A binder to this site on bacterial arsenate reductase has to satisfy several kinds of chemistry at once. Small nonpolar side chains on the helices lie among charged ones, while the neighboring loops present acidic groups and exposed backbone. Covering the nonpolar surface is generally favorable, but any polar group shut away from water needs a new partner.

The target sequence is: MKKAERPSRQTLEELVAKLEDPVEDLVRKDAKFKALGLDAAALVGQPARVVDLLVEHPELLQRPVLVRGDRAIIGRPRERVAPFLR

The starting binder, a nanobody, is: QWQLVESGGGLVQAGGSLRLSCTASGFTLSTRTTGWYRQTAGNEREWVALITTGGGILYADSVKGRFTISRDNAKNTVYLQMNSLKPEDTAVYYCTAPRYAGGPPWGRYWGQGTPVTVSS

This is the structural model for those sequences.
């Protein structure tokens, strides 16, 4: 149960491969991100860095992530959801 | 109007090498995260490698150190250099890219696939 809330490295890699948004958008850039002293620019286009970060800090995973077969997007803002599902 | 065309597949002995190409027409690859998948009969497609617009690269564990993804923007082409091939690398290889560079409507382009057979 608790492990199901923390994605494995493999799960994150498969998500990145399906993602149709910039990979860095998987990382929330909120107060926790800033408190860790992280550099948002260092994540741009860097899937290995994004995966490494989210394995260590799964709480930074941007939600919701919409997955449909071999496709995935970030469901923010909410207006993106309906076009993705159609 | 759009196409992704894979080429370079074939039959090769274990330990050998192949270079796959994926050329796009009707849209630009360099503005999209582009990747390779492979599929064996009766199984879902398996992710292999990707390259981002910024040139960041990620590989599946099963191919790390043996496969190299690269991109030639002038030719609108992505490559997969496959070295030290093993029989388990036998599959149809597909390239893929998001239909849109940075927004809706969403979707993915897929190529027709190029078969690779690695004999022992």
């Amino acid at each position: 149960m608790k492990k199901a809330e923390r994605p494995s490295r493999q799960t994150l890699e498969e998500l990145v491969a399906k993602l149709e948004d910039p990979v860095e958008d998987l990382v929330r850039k909120d107060a926790k991100f800033k408190a860790l002293g992280l550099d948002a620019a260092a994540l741009v286009g860097q899937p290995a860095r994004v995966v490494d970060l989210l394995v260590e800090h799964p709480e930074l995973l941007q939600r919701p992530v919409l997955v449909r077969g071999d496709r995935a997007i970030i469901g923010r803002p909410r207006e993106r959801v309906a076009p993705f599902l159609r | 109007q759009w196409q992704l065309v894979e080429s370079g597949g074939g039959l090769v002995q274990a330990g050998g090498s192949l270079r796959l190409s994926c050329t796009a027409s009707g849209f630009t690859l360099s503005t999209r995260t582009t990747g390779w998948y492979r599929q064996t009969a009766g199984n879902e497609r398996e992710w292999v490698a990707l390259i981002t617009t910024g040139g960041g690269i990620l590989y599946a564990d099963s191919v790390k150190g043996r496969f190299t993804i690269s991109r030639d923007n002038a030719k609108n082409t992505v490559y997969l250099q496959m070295n030290s091939l093993k029989p388990e690398d036998t599959a149809v290889y597909y390239c893929t890219a998001p239909r849109y560079a940075g927004g809706p409507p969403w979707g993915r382009y897929w190529g027709q696939g190029t078969p690779v057979t690695v004999s022992s």

Residues are numbered sequentially along each chain, not by an antibody convention. Every structure and ranking here is a computed prediction about the interface, and none is a laboratory measurement. Each design alters the current lead, which at first is the starting nanobody.

The first design, Gly56Met in the binder's CDR2 loop, ranks worse than the start. Gly56 only grazes target Gly45, Gln46 and Pro47, and with methionine there the binder has no reliable predicted placement. A lightly contacting glycine does not necessarily have room for a side chain.

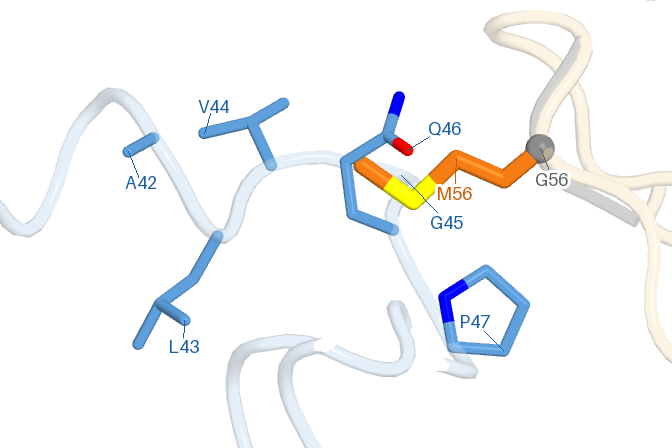
Gly56Met is laid onto the earlier pose near target Gly45, Gln46 and Pro47, with the old residue gray, the new one orange and target residues blue. The close-ups each come from a single predicted structure, whose polar contacts are dashed; the text follows the consensus of the predictions, so the two can differ.

Thr52Leu, also in CDR2, ranks worse too. Threonine rests against target Gly45 and Pro47 and hydrogen-bonds to the Gly45 backbone. Leucine is larger and lacks the hydroxyl, but the modelled complex is too uncertain to show which difference matters.

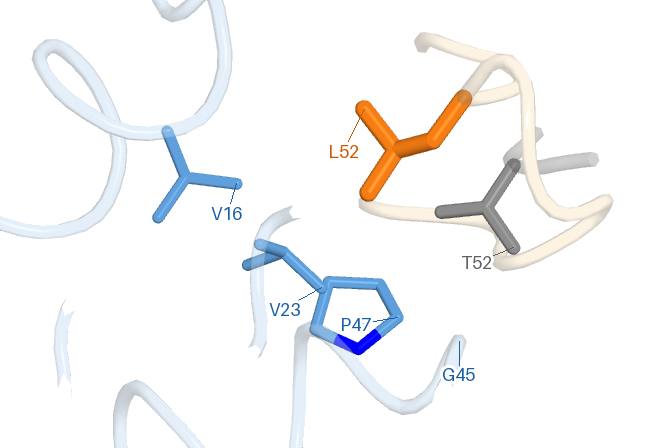
Thr52Leu is shown with target Val16, Val23, Gly45 and Pro47.

With Leu58Phe, the design ranks worse. This CDR2 leucine lies across target Glu13, Val16, Pro47 and Ala48, a largely nonpolar helical patch. Phenylalanine yields no dependable pose, perhaps because a rigid ring fits the patch less well than a branched chain.

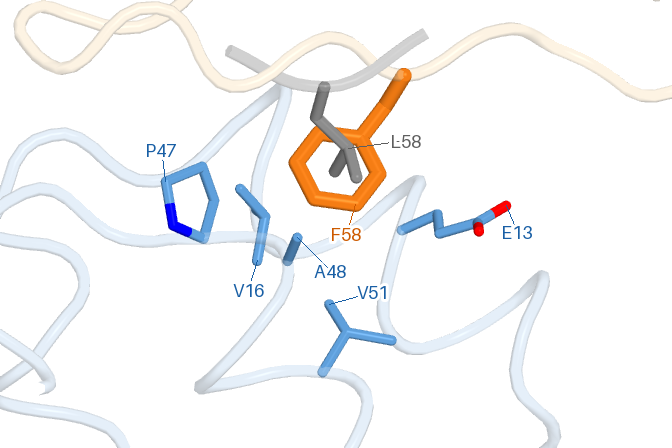
Leu58Phe appears beside target Glu13, Val16, Pro47 and Ala48.

Thr52Gly ranks far better and becomes the current lead. The threonine's hydrogen bond and most of its packing disappear, as does the packing of binder Leu50 against target Pro47 and binder Trp110 against target Asp70. In exchange, the backbone of binder Gly54 hydrogen-bonds to target Gln46 and to the backbone of Gly45. Removing a side chain plausibly lets CDR2 settle against this target loop.

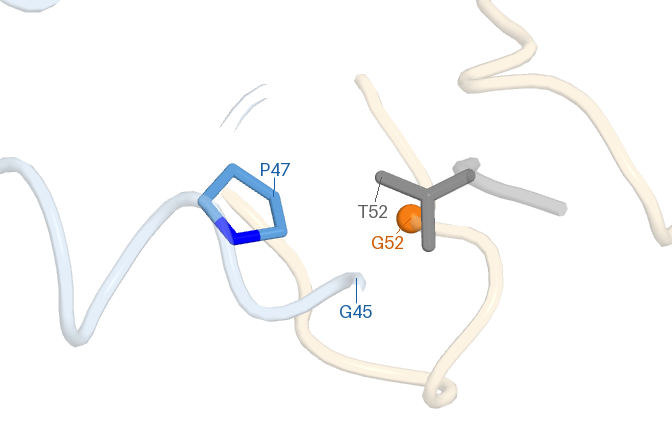
Thr52Gly is shown next to target Gly45 and Pro47.

Leu58Ala ranks far worse than this new lead. Leucine still covers target Glu13, Pro47 and Ala48 in the lead, whereas the alanine design cannot be placed with confidence. A methyl group is probably too short to span the patch.

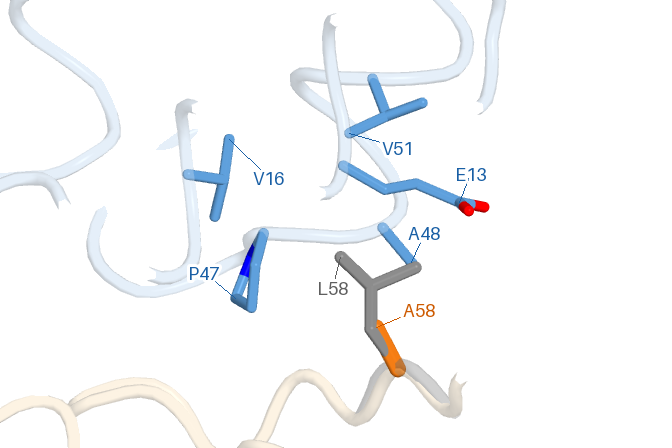
Leu58Ala is overlaid on the earlier pose by target Glu13, Pro47 and Ala48.

Gly52Glu also ranks far worse. Glycine's slight contact with target Gly45 and Pro47 gives way to an unresolved binding mode. A long, charged side chain would be expected to obstruct a close approach between the loops.

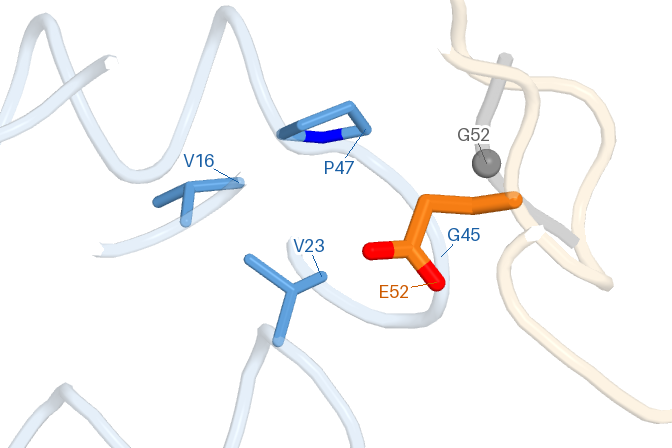
Gly52Glu is drawn with target Val16, Val23, Gly45 and Pro47.

Combining Ile57Thr with Leu58Tyr gives a design that ranks far worse. In the lead, binder Ile57 merely brushes target Ala48, while Leu58 packs against the helical patch. The variant has no trustworthy pose. Tyrosine may share phenylalanine's difficulty, although the effects of the two substitutions cannot be separated.

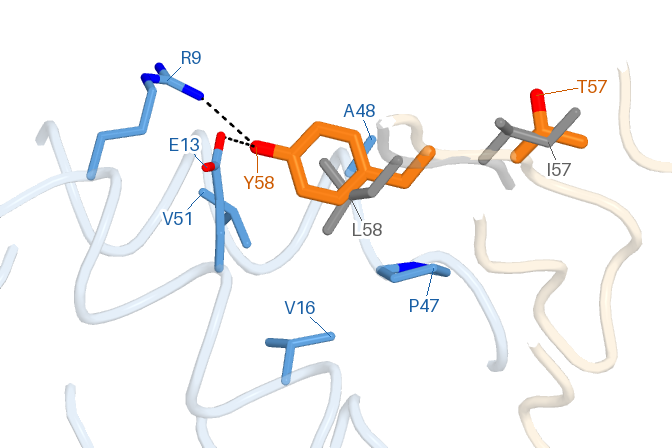
Leu58Tyr and Ile57Thr appear near target Glu13, Val16, Pro47 and Ala48.

Gly52Ser ranks far worse. Like threonine, serine packs against target Gly45 and Pro47 and hydrogen-bonds to the Gly45 backbone, and binder Leu50 regains its contact with Pro47. However, binder Gly54 loses its backbone bond to target Gly45, and binder Leu58 leaves target Glu13. Even a small side chain with good contacts of its own seems to hold its neighbors in a less favorable arrangement, so a substitution should be judged across the whole interface.

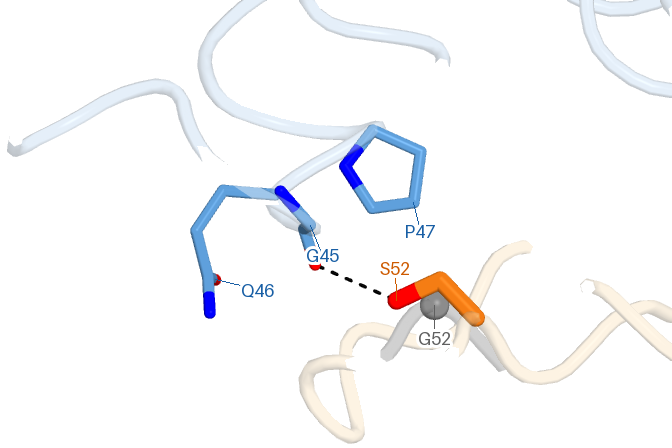
Gly52Ser is shown beside target Gly45, Gln46 and Pro47.

Together, Gly52Asn and Gly54Tyr rank far worse. Both add bulk where the lead approaches target Gly45 and Gln46 through the Gly54 backbone, and no convincing complex emerges. Either substitution could be responsible.

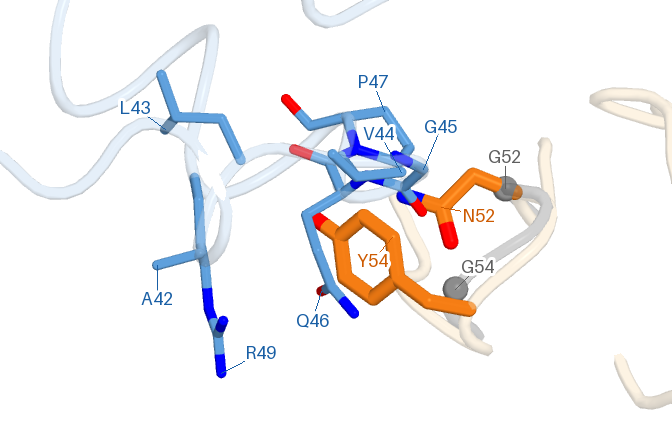
Gly54Tyr and Gly52Asn are laid onto the earlier pose near target Val44, Gly45, Gln46 and Pro47.

The design carrying Leu58Arg and Gly102Tyr ranks far worse. Arginine brings a charge to leucine's mostly nonpolar patch, and tyrosine replaces a CDR3 glycine whose backbone bonds to that of target Glu20. With the placement uncertain, the loss cannot be assigned to one site.

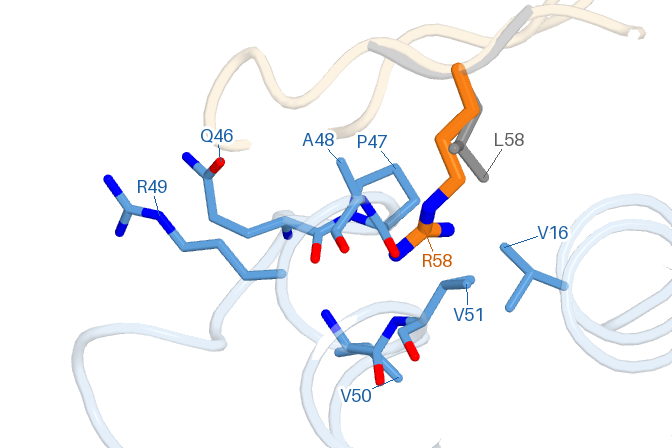
Leu58Arg is overlaid on the earlier pose by target Val16, Pro47, Ala48 and Val51.

On its own, Gly54Leu ranks far worse. The lead's backbone bonds to target Gly45 and Gln46 cannot be confirmed in the poorly defined complex. Leucine may distort the turn, and its side chain offers nothing to the polar groups nearby.

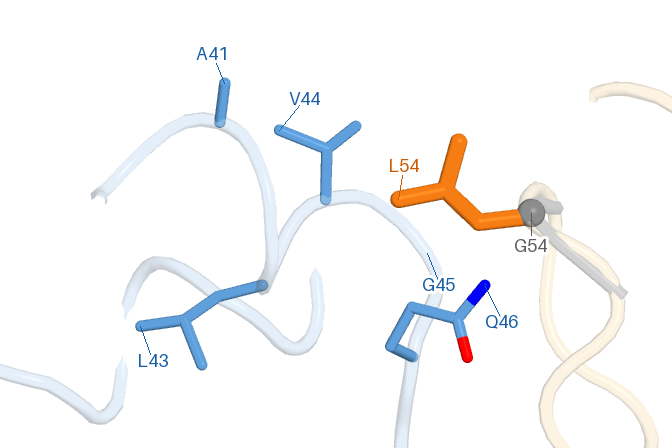
Gly54Leu is set on the earlier pose beside target Val44, Gly45 and Gln46.

Gly56Arg ranks far worse as well. Like methionine, arginine replaces a glycine skimming target Gly45, Gln46 and Pro47 and leaves the pose in doubt. Since both a neutral and a charged chain do poorly, size or backbone shape is the likelier cause.

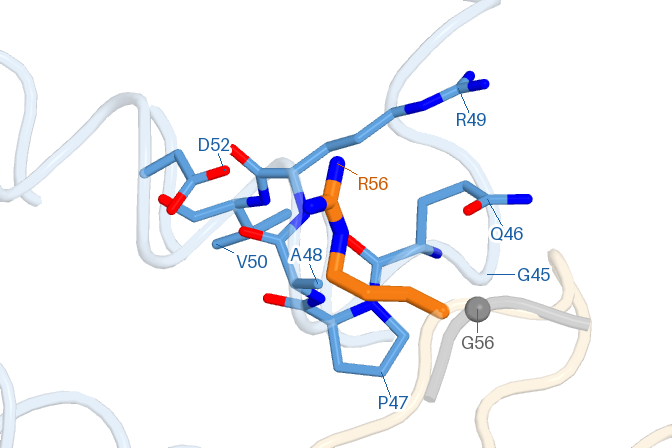
Gly56Arg is laid onto the earlier pose near target Gly45, Gln46, Pro47 and Ala48.

Gly54Asn with Gly55Asp ranks better, and both substitutions pass into the current lead. Asn54 keeps the backbone bond to target Gln46, trades the one to Gly45 for a hydrogen bond to the Val44 backbone, and packs against Val44 and Gly45. Asp55, like the glycine before it, hardly meets the target, while binder Thr33 in CDR1 gains contact with target Val23. An amide can pair with exposed backbone as leucine's side chain cannot, which may explain the gain, but neither substitution is tested alone.

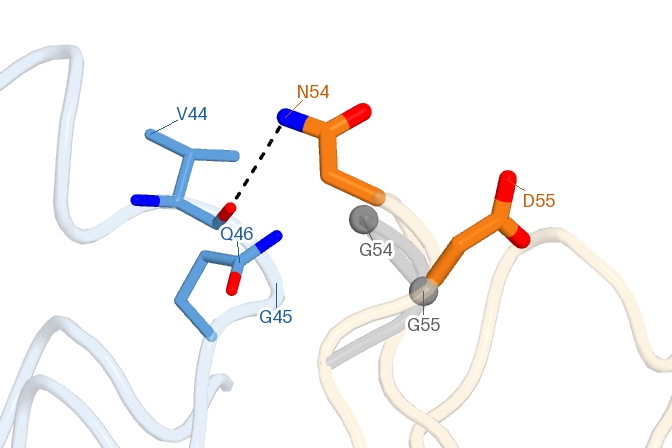
Gly54Asn and Gly55Asp are shown with target Val44, Gly45 and Gln46.

Tyr100Lys, in CDR3, ranks better and is carried forward. Tyrosine lies against target Glu20, Asp21 and Pro22, whereas lysine only just reaches Glu20. Elsewhere, binder Gly102 gains a backbone bond to target Glu20, and binder Tyr37 and Trp106 gain packing against target Ala17 and Pro83, respectively. Packing is lost between binder Asn54 and target Val44, and between binder Arg108 and target Glu20. A positive charge may suit this acidic loop, or removing the ring may let CDR3 resettle; no salt bridge from the lysine is predicted.

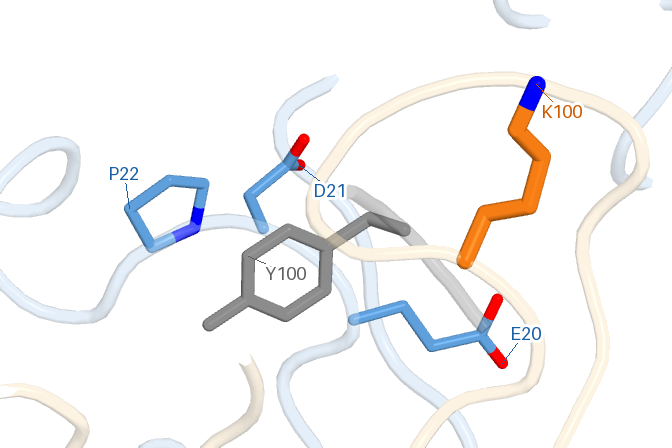
Tyr100Lys appears beside target Glu20, Asp21 and Pro22.

Pairing Gly52Lys with Ile57Val makes the design rank far worse. The original residues make only glancing contact, Gly52 with target Gly45 and Pro47 and Ile57 with target Ala48, and the variant finds no reliable placement. The other results at position 52 point toward lysine, though valine may contribute.

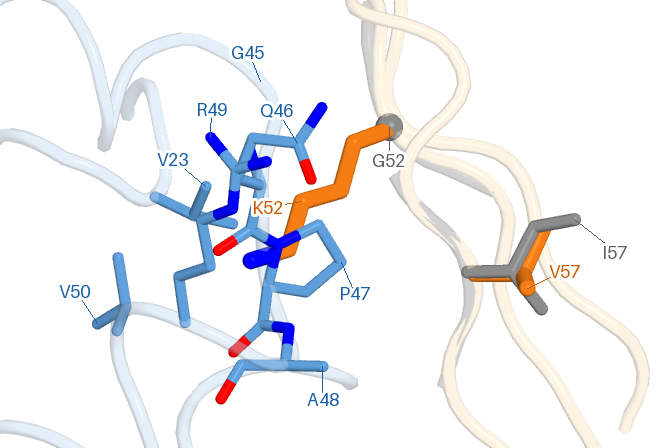
Gly52Lys and Ile57Val are overlaid on the earlier pose by target Gly45, Pro47 and Ala48.

Trp106Asp ranks about the same, so the current lead keeps tryptophan. Trp106 spreads over target Glu20, Asp21, Ile73, Arg80, Pro83 and Phe84 and hydrogen-bonds to the Arg80 backbone. Aspartate makes just a backbone bond to target Glu20, and binder Gly102 and Arg108 lose contacts too. Binder Pro105, however, now packs against target Glu20, Ile73 and Arg80, which may compensate. A residue with extensive contacts is not always indispensable.

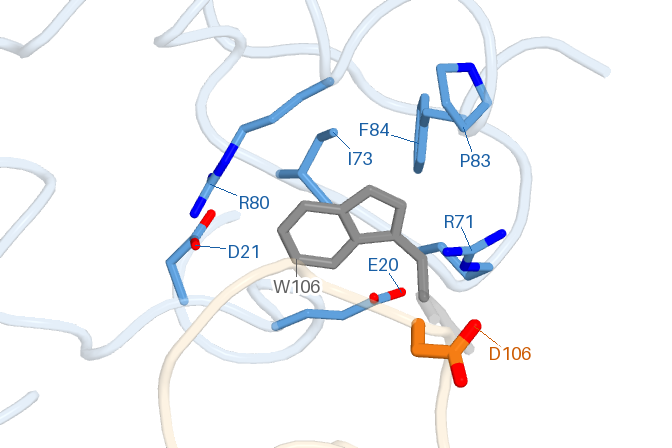
Trp106Asp is drawn with target Glu20, Ile73, Arg80, Pro83 and Phe84.

Leu50Phe with Gly107Ala ranks far worse. In the lead, Leu50 in CDR2 sits on target Val16 and Ala17, and the Gly107 backbone in CDR3 bonds to target Glu20. The added ring or methyl group could crowd these contacts, but the prediction is too uncertain to tell.

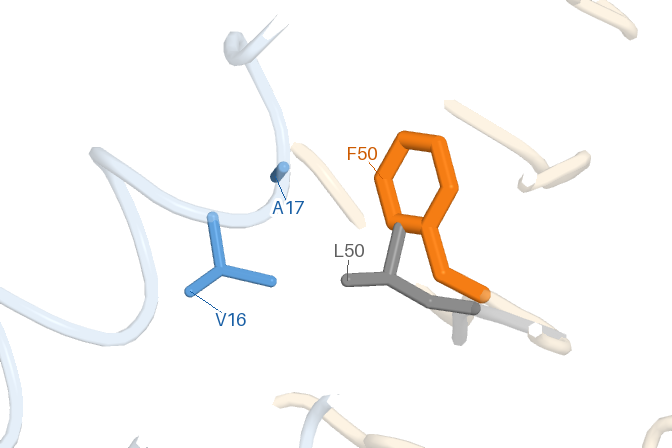
Leu50Phe is shown next to target Val16 and Ala17.

A design with Asp55Thr and Trp106Val ranks far worse. Position 55 stays at the fringe of target Gly45 and Gln46, while valine exchanges tryptophan's broad packing for a backbone bond to target Glu20. Binder Gly56 and Gly102 lose their backbone bonds to target Gly45 and Glu20, although binder Asn54 and Gly103 gain bonds to target Gly45 and Arg80. Since aspartate is tolerated at 106, losing tryptophan is not a sufficient explanation, and the contacts leave the cause open.

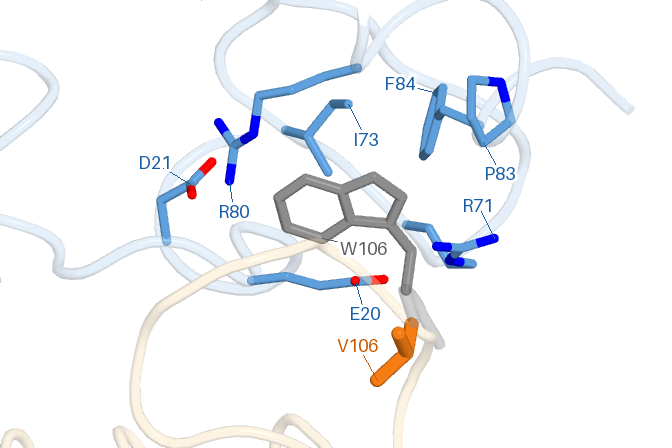
Trp106Val appears with target Glu20, Ile73, Arg80, Pro83 and Phe84.

Leu50Tyr with Gly102His ranks far worse. Both enlarge residues already touching the target, Leu50 at Val16 and Ala17 and Gly102 at the Glu20 backbone, and no credible pose results. Crowding at either position is plausible.

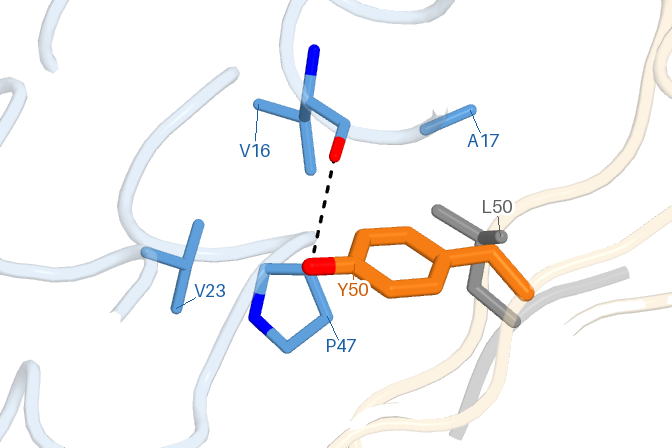
Leu50Tyr is drawn beside target Val16, Ala17, Val23 and Pro47.

The best design overall carries Thr52Gly, Gly54Asn, Gly55Asp and Tyr100Lys. It ranks far better than the start, and its interface is predicted with confidence.

Its sequence is: QWQLVESGGGLVQAGGSLRLSCTASGFTLSTRTTGWYRQTAGNEREWVALIGTNDGILYADSVKGRFTISRDNAKNTVYLQMNSLKPEDTAVYYCTAPRKAGGPPWGRYWGQGTPVTVSS

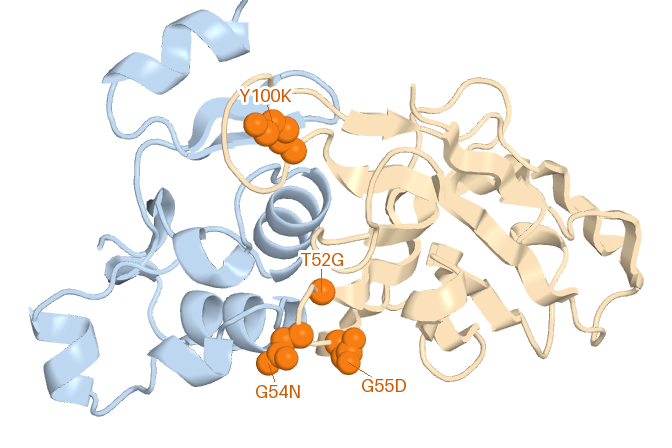
The whole final complex shows the target in pale blue and the binder in pale orange, with side chains that differ from the start as orange spheres.

Against this target, the predictions favor a CDR2 whose backbone can lie close to the loop around target Gly45. That means glycine at binder positions 52 and 56, with even serine costly at 52. Asparagine at 54 together with aspartate at 55 is favored, whereas leucine at 54 is not. On the helical patch, binder position 58 does best with leucine rather than a shorter or aromatic side chain. Leu50 also appears worth keeping, although its aromatic replacements are tested only alongside other substitutions.

Around target Glu20, the predictions favor lysine over tyrosine at binder position 100, with backbone hydrogen bonds from Gly102 and Gly107, whose replacements likewise come only in pairs. Binder Trp106 covers the surface around target Ile73 and Phe84, yet aspartate there ranks similarly. Binder Tyr37, Trp47 and Arg108 near target Ala17, and Arg45 in its salt bridge with target Asp70, support the modelled interface but remain untested. Above all, the predictions argue against adding bulk where the two backbones already meet, unless the new side chain can both fit and pair with the polar groups there.